# Side-chain swaps in a nanobody against a carboxymuconolactone decarboxylase family protein

The target is a carboxymuconolactone decarboxylase family protein from Bacteroidota, possibly one domain of a longer chain. The site is mostly helical and combines aromatic and aliphatic side chains with charged ones.

Target sequence: MLDDYVAAYNSFRANSGFTPQEQEVVFLSIAYVNNCTYCMAAHSFVGDNMTHVPVEVTDAIRSNSDIPDVKLKALSLFAKSVTMNRGLPTETDIENFLSAGYTQNHILAVISGVGVKTMSNYFNHIFNTPIDDAFKGRVWEKN

Starting nanobody (VHH) sequence: QVQLQESGGGLVQPGGSLRLSCAASGTLVRRKVMGWYRQAPGKERELVASIFRLGLLIYAESVEGRFTISRDNVKNTLYLQMNSLKPEDTAMYYCRDYDTKSWGQGTQVTVSS

Predicted starting complex, target first:
Amino acid sequence: MLDDYVAAYNSFRANSGFTPQEQEVVFLSIAYVNNCTYCMAAHSFVGDNMTHVPVEVTDAIRSNSDIPDVKLKALSLFAKSVTMNRGLPTETDIENFLSAGYTQNHILAVISGVGVKTMSNYFNHIFNTPIDDAFKGRVWEKN
Amino acid sequence: QVQLQESGGGLVQPGGSLRLSCAASGTLVRRKVMGWYRQAPGKERELVASIFRLGLLIYAESVEGRFTISRDNVKNTLYLQMNSLKPEDTAMYYCRDYDTKSWGQGTQVTVSS
Repeated sequence: MLDDYVAAYNSFRANSGFTPQEQEVVFLSIAYVNNCTYCMAAHSFVGDNMTHVPVEVTDAIRSNSDIPDVKLKALSLFAKSVTMNRGLPTETDIENFLSAGYTQNHILAVISGVGVKTMSNYFNHIFNTPIDDAFKGRVWEKN
Repeated sequence: QVQLQESGGGLVQPGGSLRLSCAASGTLVRRKVMGWYRQAPGKERELVASIFRLGLLIYAESVEGRFTISRDNVKNTLYLQMNSLKPEDTAMYYCRDYDTKSWGQGTQVTVSS
């Protein structure tokens, strides 16, 4: 499982077709739905320090509020829908995602991202993974 | 305290290769989020590559496919293998330990014909 997770994560980063900001929005949105405190902290930190997600976008995802970027909002909503509905987004969800300028290949990439983050979200839940020192500035609780 | 010492920089022709090293003391690279940054004259420091304790990797788009970050846990050293170097890669390269927010002193890479 660890090797599969690392390989899938690294492939998503290299091959998803998303910008670094979009990759983080996908991961944050999935982690929010799955209620993973570790991954919310980790990917907020990565967004702040490495992939440069605007702080207002990260904070909107963390608080489940309106994302102040139309395209990133559409991406987050789609990633949430796929996660929440167990791979069964509505036809309207798909239409909204494509209308925002994403492609069929991006749908496949979101599916890959859901797989990657669900593996880590479930692992972190079951084993109570402690928050790394680097991430402690972005600790998160839902609600 | 944590000390980070970069080495391996130098002058190289376009298309060449270099391997940068960051020797760490007072910390263990295997337990850290570590990274390489670079700063060209008149520009801000920018991320080049990061490695997480599980081997998760993040690369800047400009270096993906050409650069490889790795670490040697026995030598407690972080590496950056730089292949297919371009003049745009000319910069001072810095090692960073994210947990302690520490920087090395840097090593100069110059790519020119």

Residues are numbered sequentially along each chain, without an antibody numbering scheme. All structures and outcomes here are computed predictions, and none has been measured.

In the starting design, the binder's CDR2 lies against the target's N-terminal helix and reaches target V46, M50, D132 and F135. CDR1 also touches F135, while CDR3 meets target F45, M50, D133 and A134. Each trial alters the running best and is judged against it.

## Trial 1: D99→F

Binder D99, in CDR3, rests against target D133 and hydrogen-bonds to the backbone of A134. Its swap to phenylalanine is predicted to be strongly deleterious. The binder can no longer be placed reliably, perhaps because the ring adds bulk and cannot make that hydrogen bond.

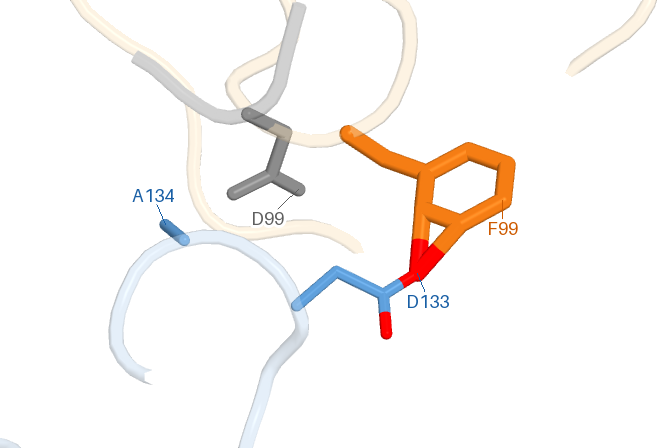
D99→F beside target D133 and A134, with the old side chain in gray, the new one in orange and target residues in blue. In every panel, a dashed line is a polar contact in that particular model; only those that persist from model to model count as bonds in the text.

## Trial 2: L56→S

In CDR2, binder L56 lies against target Y5, V6 and Y9. Serine here is predicted to be beneficial and is carried forward. It touches only Y9, the backbone of binder G55 loses its hydrogen bond to target N10, and binder D99 now sits near the like charge of target D132. These contacts do not explain the gain, although a small residue may fit more easily against the helix.

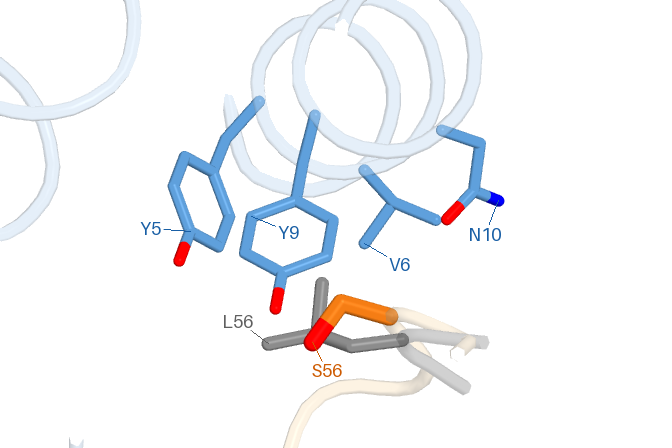
L56→S with target Y5, V6, Y9 and N10.

## Trial 3: F52→L

Binder F52, also in CDR2, spans a hydrophobic patch formed by target V46, M50 and F135. The prediction for leucine is strongly deleterious. No dependable arrangement of the complex emerges, which suggests that a smaller, branched side chain cannot stand in for the ring.

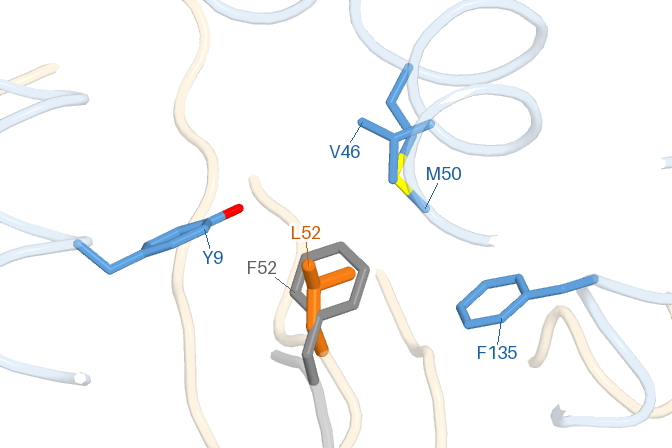
F52→L with target Y9, V46, M50 and F135.

## Trial 4: I58→R

In the running best, I58 of CDR2 leans on target R13. Swapping it for arginine is predicted to be strongly deleterious. The arginine forms a salt bridge with target E24 and hydrogen bonds to Q23 and the P20 backbone, but brings its positive charge close to R13. The binder shifts, its S50 and F52 leave target M50, and its L57 loses a backbone hydrogen bond to target N10. Repulsion and displacement probably outweigh the new contacts.

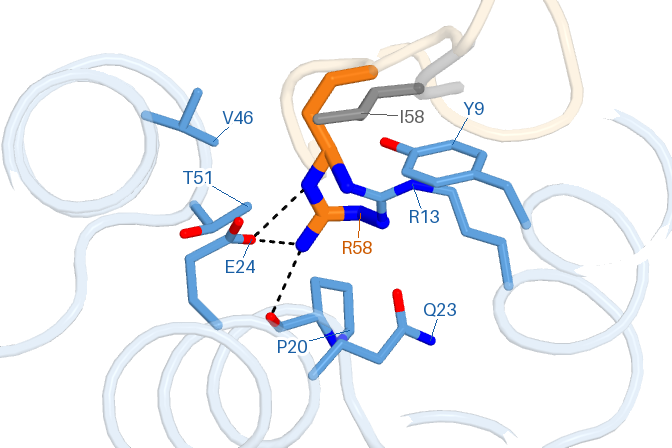
I58→R with target R13, P20, Q23, E24 and V46.

## Trial 5: F52→M

Methionine replaces the binder ring that contacts target V46, M50 and F135. A strongly deleterious effect is predicted. Of the three contacts only F135 survives, and binder S50 and Y98 also lose target M50. A flexible chain seems unable to hold this patch together.

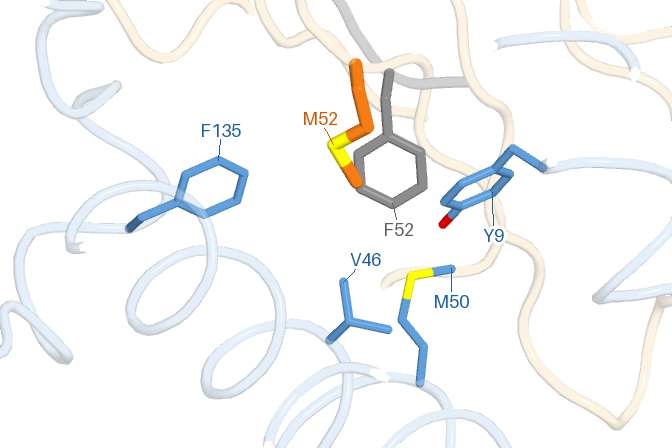
F52→M among target Y9, V46, M50 and F135.

## Trial 6: V33→I

Binder V33, in CDR1, touches target F135. Isoleucine is predicted to be neutral, and the running best keeps valine. The same contact persists, so the extra carbon appears to be tolerated without adding anything.

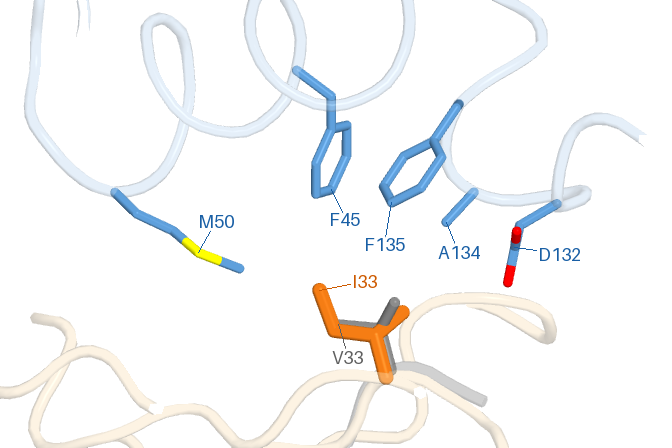
V33→I near target F45, M50, D132, A134 and F135.

## Trial 7: R31→E

Binder R31, in CDR1, has no persistent contact with the target. Reversing its charge with glutamate is predicted to be beneficial, and E31 joins S56 in the running best. Glutamate makes no lasting contact either, so the interface offers no direct explanation. Longer-range electrostatics or loop shape could be involved.

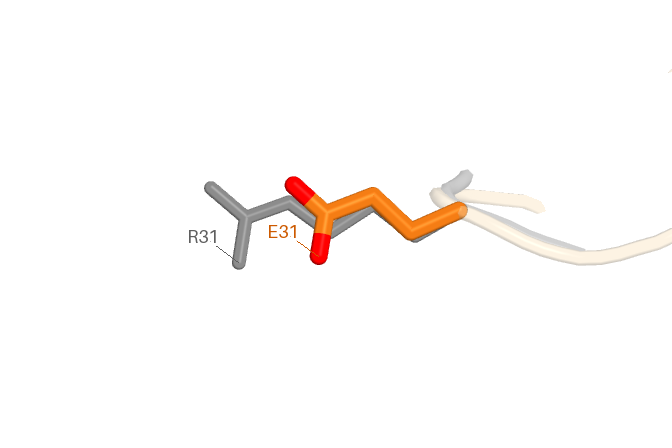
R31→E, with no target residue near enough to be drawn.

## Trial 8: F52→I

Binder F52, still against target V46, M50 and F135, becomes isoleucine. This swap is predicted to be strongly deleterious. I52 only grazes target Y9, V46 and F135, probably because it lacks the reach and flat face of the ring.

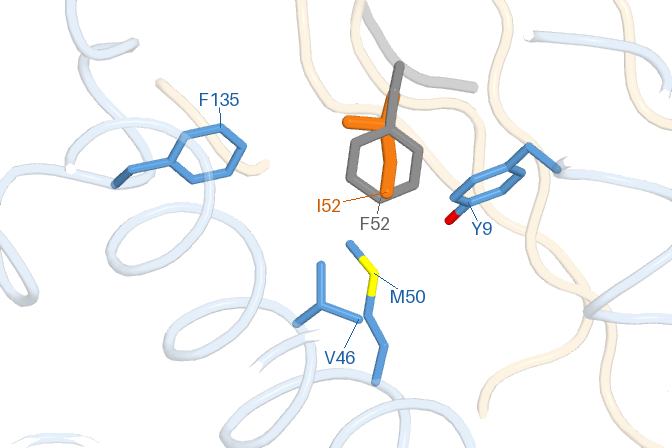
F52→I beside target Y9, V46, M50 and F135.

## Trial 9: R53→H

Binder R53, in CDR2, forms a salt bridge with target D132. Histidine in its place is predicted to be deleterious. It contacts target Y38 and T129 and hydrogen-bonds to N124, but the salt bridge is gone, and binder S50 and F52 lose target M50. A shorter, largely uncharged side chain is presumably a poor partner for the aspartate.

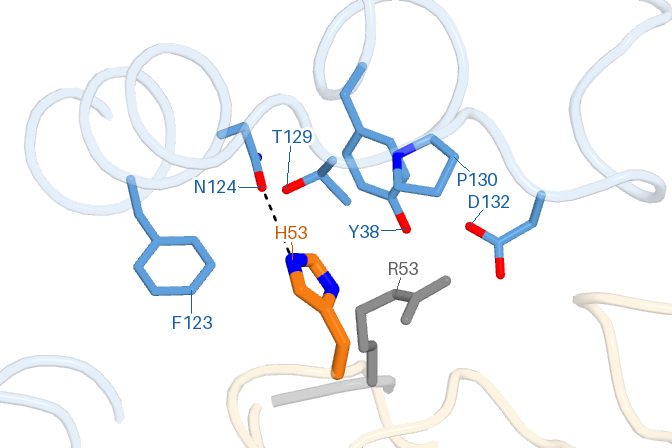
R53→H with target Y38, N124, T129 and D132.

## Trial 10: Y98→W

In CDR3, binder Y98 sits against target F45 and M50. Enlarging it to tryptophan has a predicted effect that is strongly deleterious. W98 keeps F45 but trades M50 for F135, and binder L57 no longer rests against target N10. The larger ring may not fit where tyrosine meets M50.

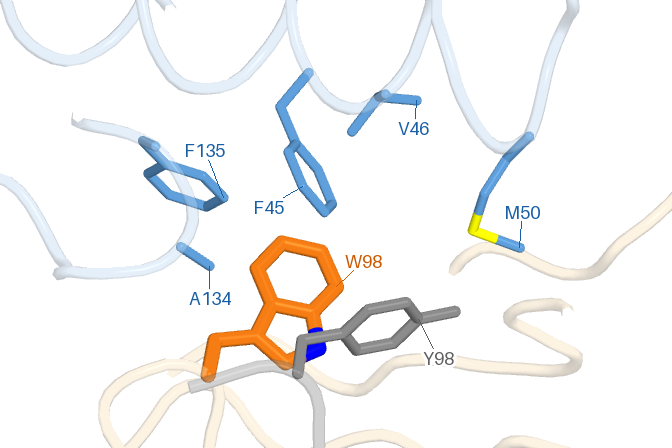
Y98→W with target F45, V46, M50, A134 and F135.

## Trial 11: I58→V

Binder I58 now touches target R13 and V46. Shortening it to valine is predicted to be strongly deleterious. V58 contacts V46 and M50 but not R13, while binder S50, F52 and Y98 all lose target M50. Valine may be too short to reach R13 without disturbing the surrounding packing.

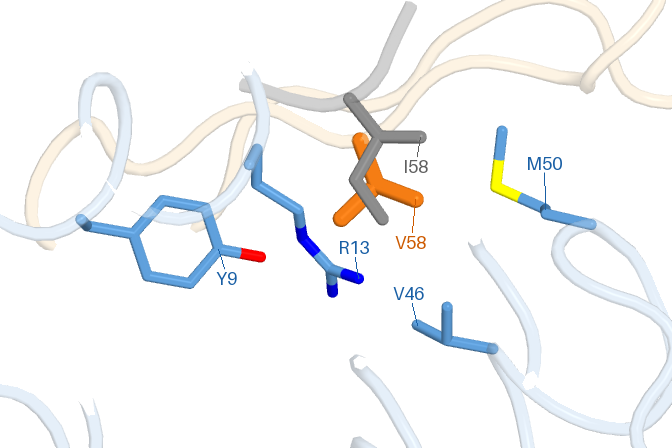
I58→V near target Y9, R13, V46 and M50.

## Trial 12: D99→E

Binder D99 lies close to target D132, touches D133 and hydrogen-bonds to the A134 backbone. Glutamate, with the same charge and one more methylene, is predicted to be strongly deleterious. It loses the hydrogen bond and places its charge near D133, which it still touches. The position seems to depend on aspartate's exact length.

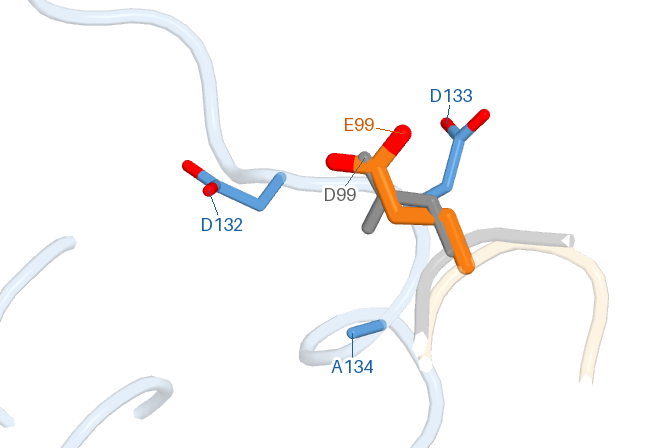
D99→E with target D132, D133 and A134.

## Trial 13: D99→Y

Tyrosine replaces the same binder aspartate, which contacts target D133 and the A134 backbone. The predicted outcome is strongly deleterious, and the binder's placement becomes uncertain. Together with phenylalanine and glutamate, this suggests that a short hydrogen-bond acceptor matters more here than relief of charge repulsion.

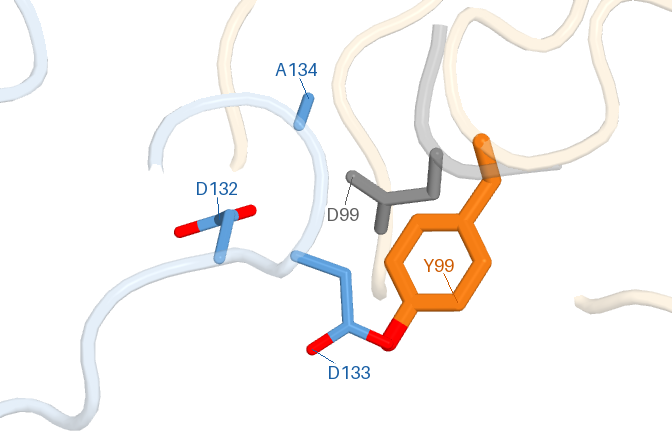
D99→Y beside target D132, D133 and A134.

## Trial 14: R53→W

Binder R53, paired with target D132, is swapped for tryptophan. The change is predicted to be strongly deleterious. W53 lies against target F123 and T129, the binder moves, and its F52 loses target V46 and M50. A new backbone hydrogen bond between binder Y98 and target A134 apparently cannot offset the lost salt bridge and packing.

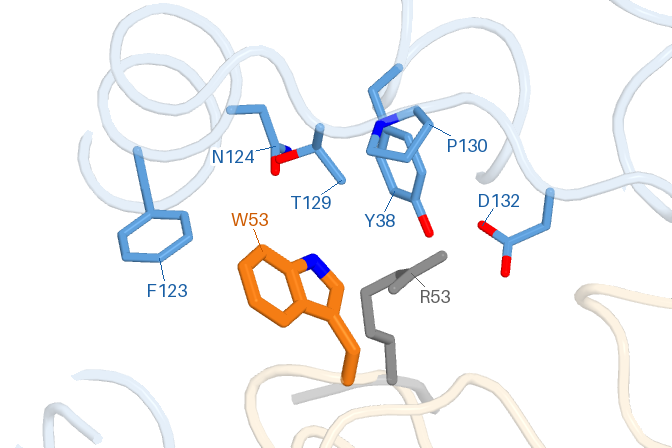
R53→W with target Y38, F123, T129 and D132.

## Trial 15: I58→Y

Binder I58, against target R13 and V46, becomes tyrosine. The prediction is neutral, so isoleucine stays. Y58 keeps R13 and exchanges V46 for M50 and T51, while binder F52 loses target F135. There appears to be room here for a large, uncharged side chain.

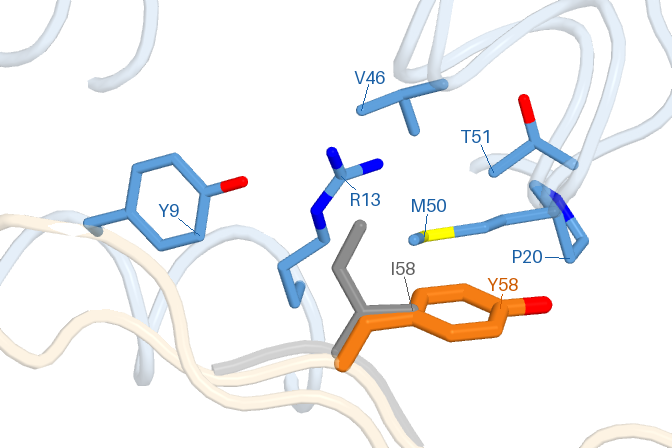
I58→Y among target R13, V46, M50 and T51.

## Trial 16: I58→L

Leucine moves the branch point of binder I58, which contacts target R13 and V46, one carbon outward. This swap is predicted to be beneficial, and L58 enters the running best. Like tyrosine, it touches target R13, M50 and T51, while binder F52 gains target Y9 and loses F135. Leucine may offer enough reach with less bulk, letting F52 settle toward the N-terminal helix.

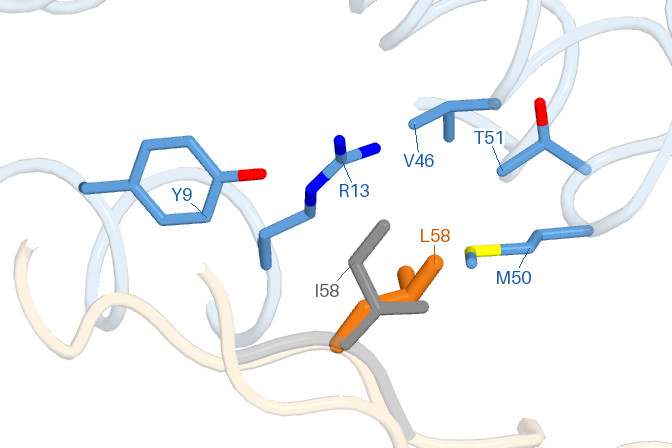
I58→L with target Y9, R13, V46, M50 and T51.

## Trial 17: R53→H

With L58 in place, binder R53 hydrogen-bonds to target Y38 and touches T129, besides pairing with D132. Histidine in this setting is predicted to be strongly deleterious. It only rests against Y38, and binder F52 loses target Y9. The penalty is larger than in trial 9, possibly because arginine now has more interactions to lose.

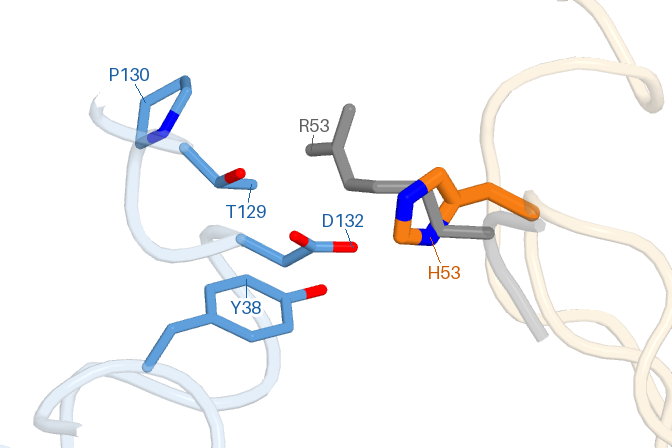
R53→H near target Y38, T129, P130 and D132.

## Trial 18: S56→K

Binder S56 touches target Y9. Lengthening it to lysine is predicted to be deleterious. K56 keeps Y9 and adds packing and a hydrogen bond with target Y5, but binder F52, R53 and L54 lose target Y9, T129 and F123, respectively. A larger residue here, like the original leucine, may keep CDR2 from seating well.

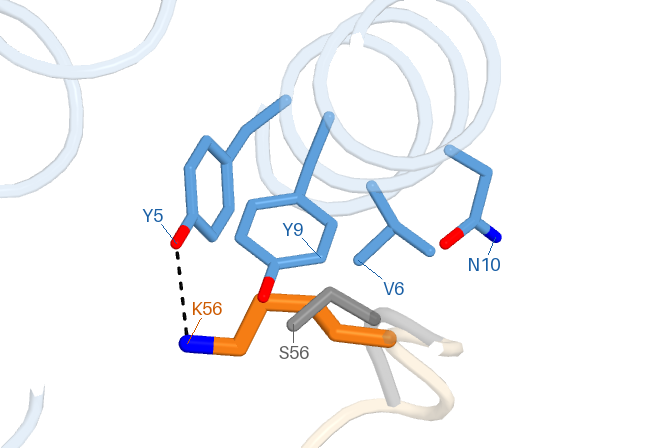
S56→K with target Y5, V6, Y9 and N10.

## The design with R31→E/L56→S/I58→L

The best design overall carries R31→E/L56→S/I58→L. Together these swaps are predicted to be strongly beneficial relative to the start, and the interface is modelled with confidence.

Final sequence: QVQLQESGGGLVQPGGSLRLSCAASGTLVREKVMGWYRQAPGKERELVASIFRLGSLLYAESVEGRFTISRDNVKNTLYLQMNSLKPEDTAMYYCRDYDTKSWGQGTQVTVSS

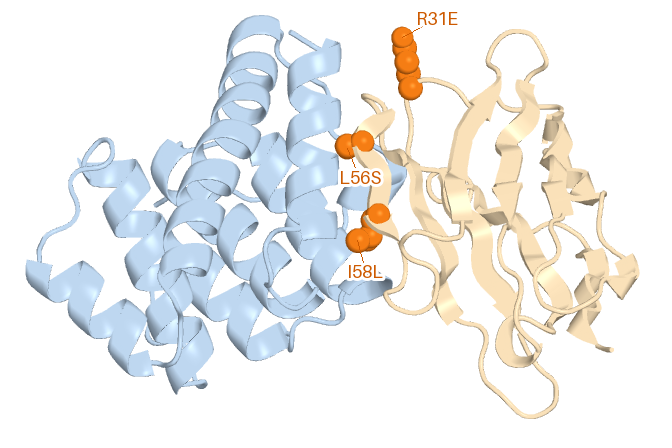
The whole final complex, with the target in pale blue, the binder in pale orange and the side chains of R31→E/L56→S/I58→L as orange spheres.

The predictions favor a binder that surrounds target M50 and its hydrophobic neighbors, here with L47, S50, F52, L58 and Y98. Binder position 52 prefers phenylalanine to every non-aromatic residue tried, and position 98 prefers tyrosine to tryptophan. Position 58 suits an uncharged side chain that reaches target R13, with leucine best and valine and arginine to be avoided. Valine and isoleucine serve about equally at position 33.

Around this core, the predictions favor arginine at binder position 53, facing target D132, and aspartate at 99, hydrogen-bonded to the target A134 backbone. They also favor a small serine at 56 and, for reasons the contacts leave open, glutamate over arginine at 31. They disfavor rings at 53 or 99, a longer acid at 99, and new contacts gained at the cost of pulling binder S50 and F52 away from target M50.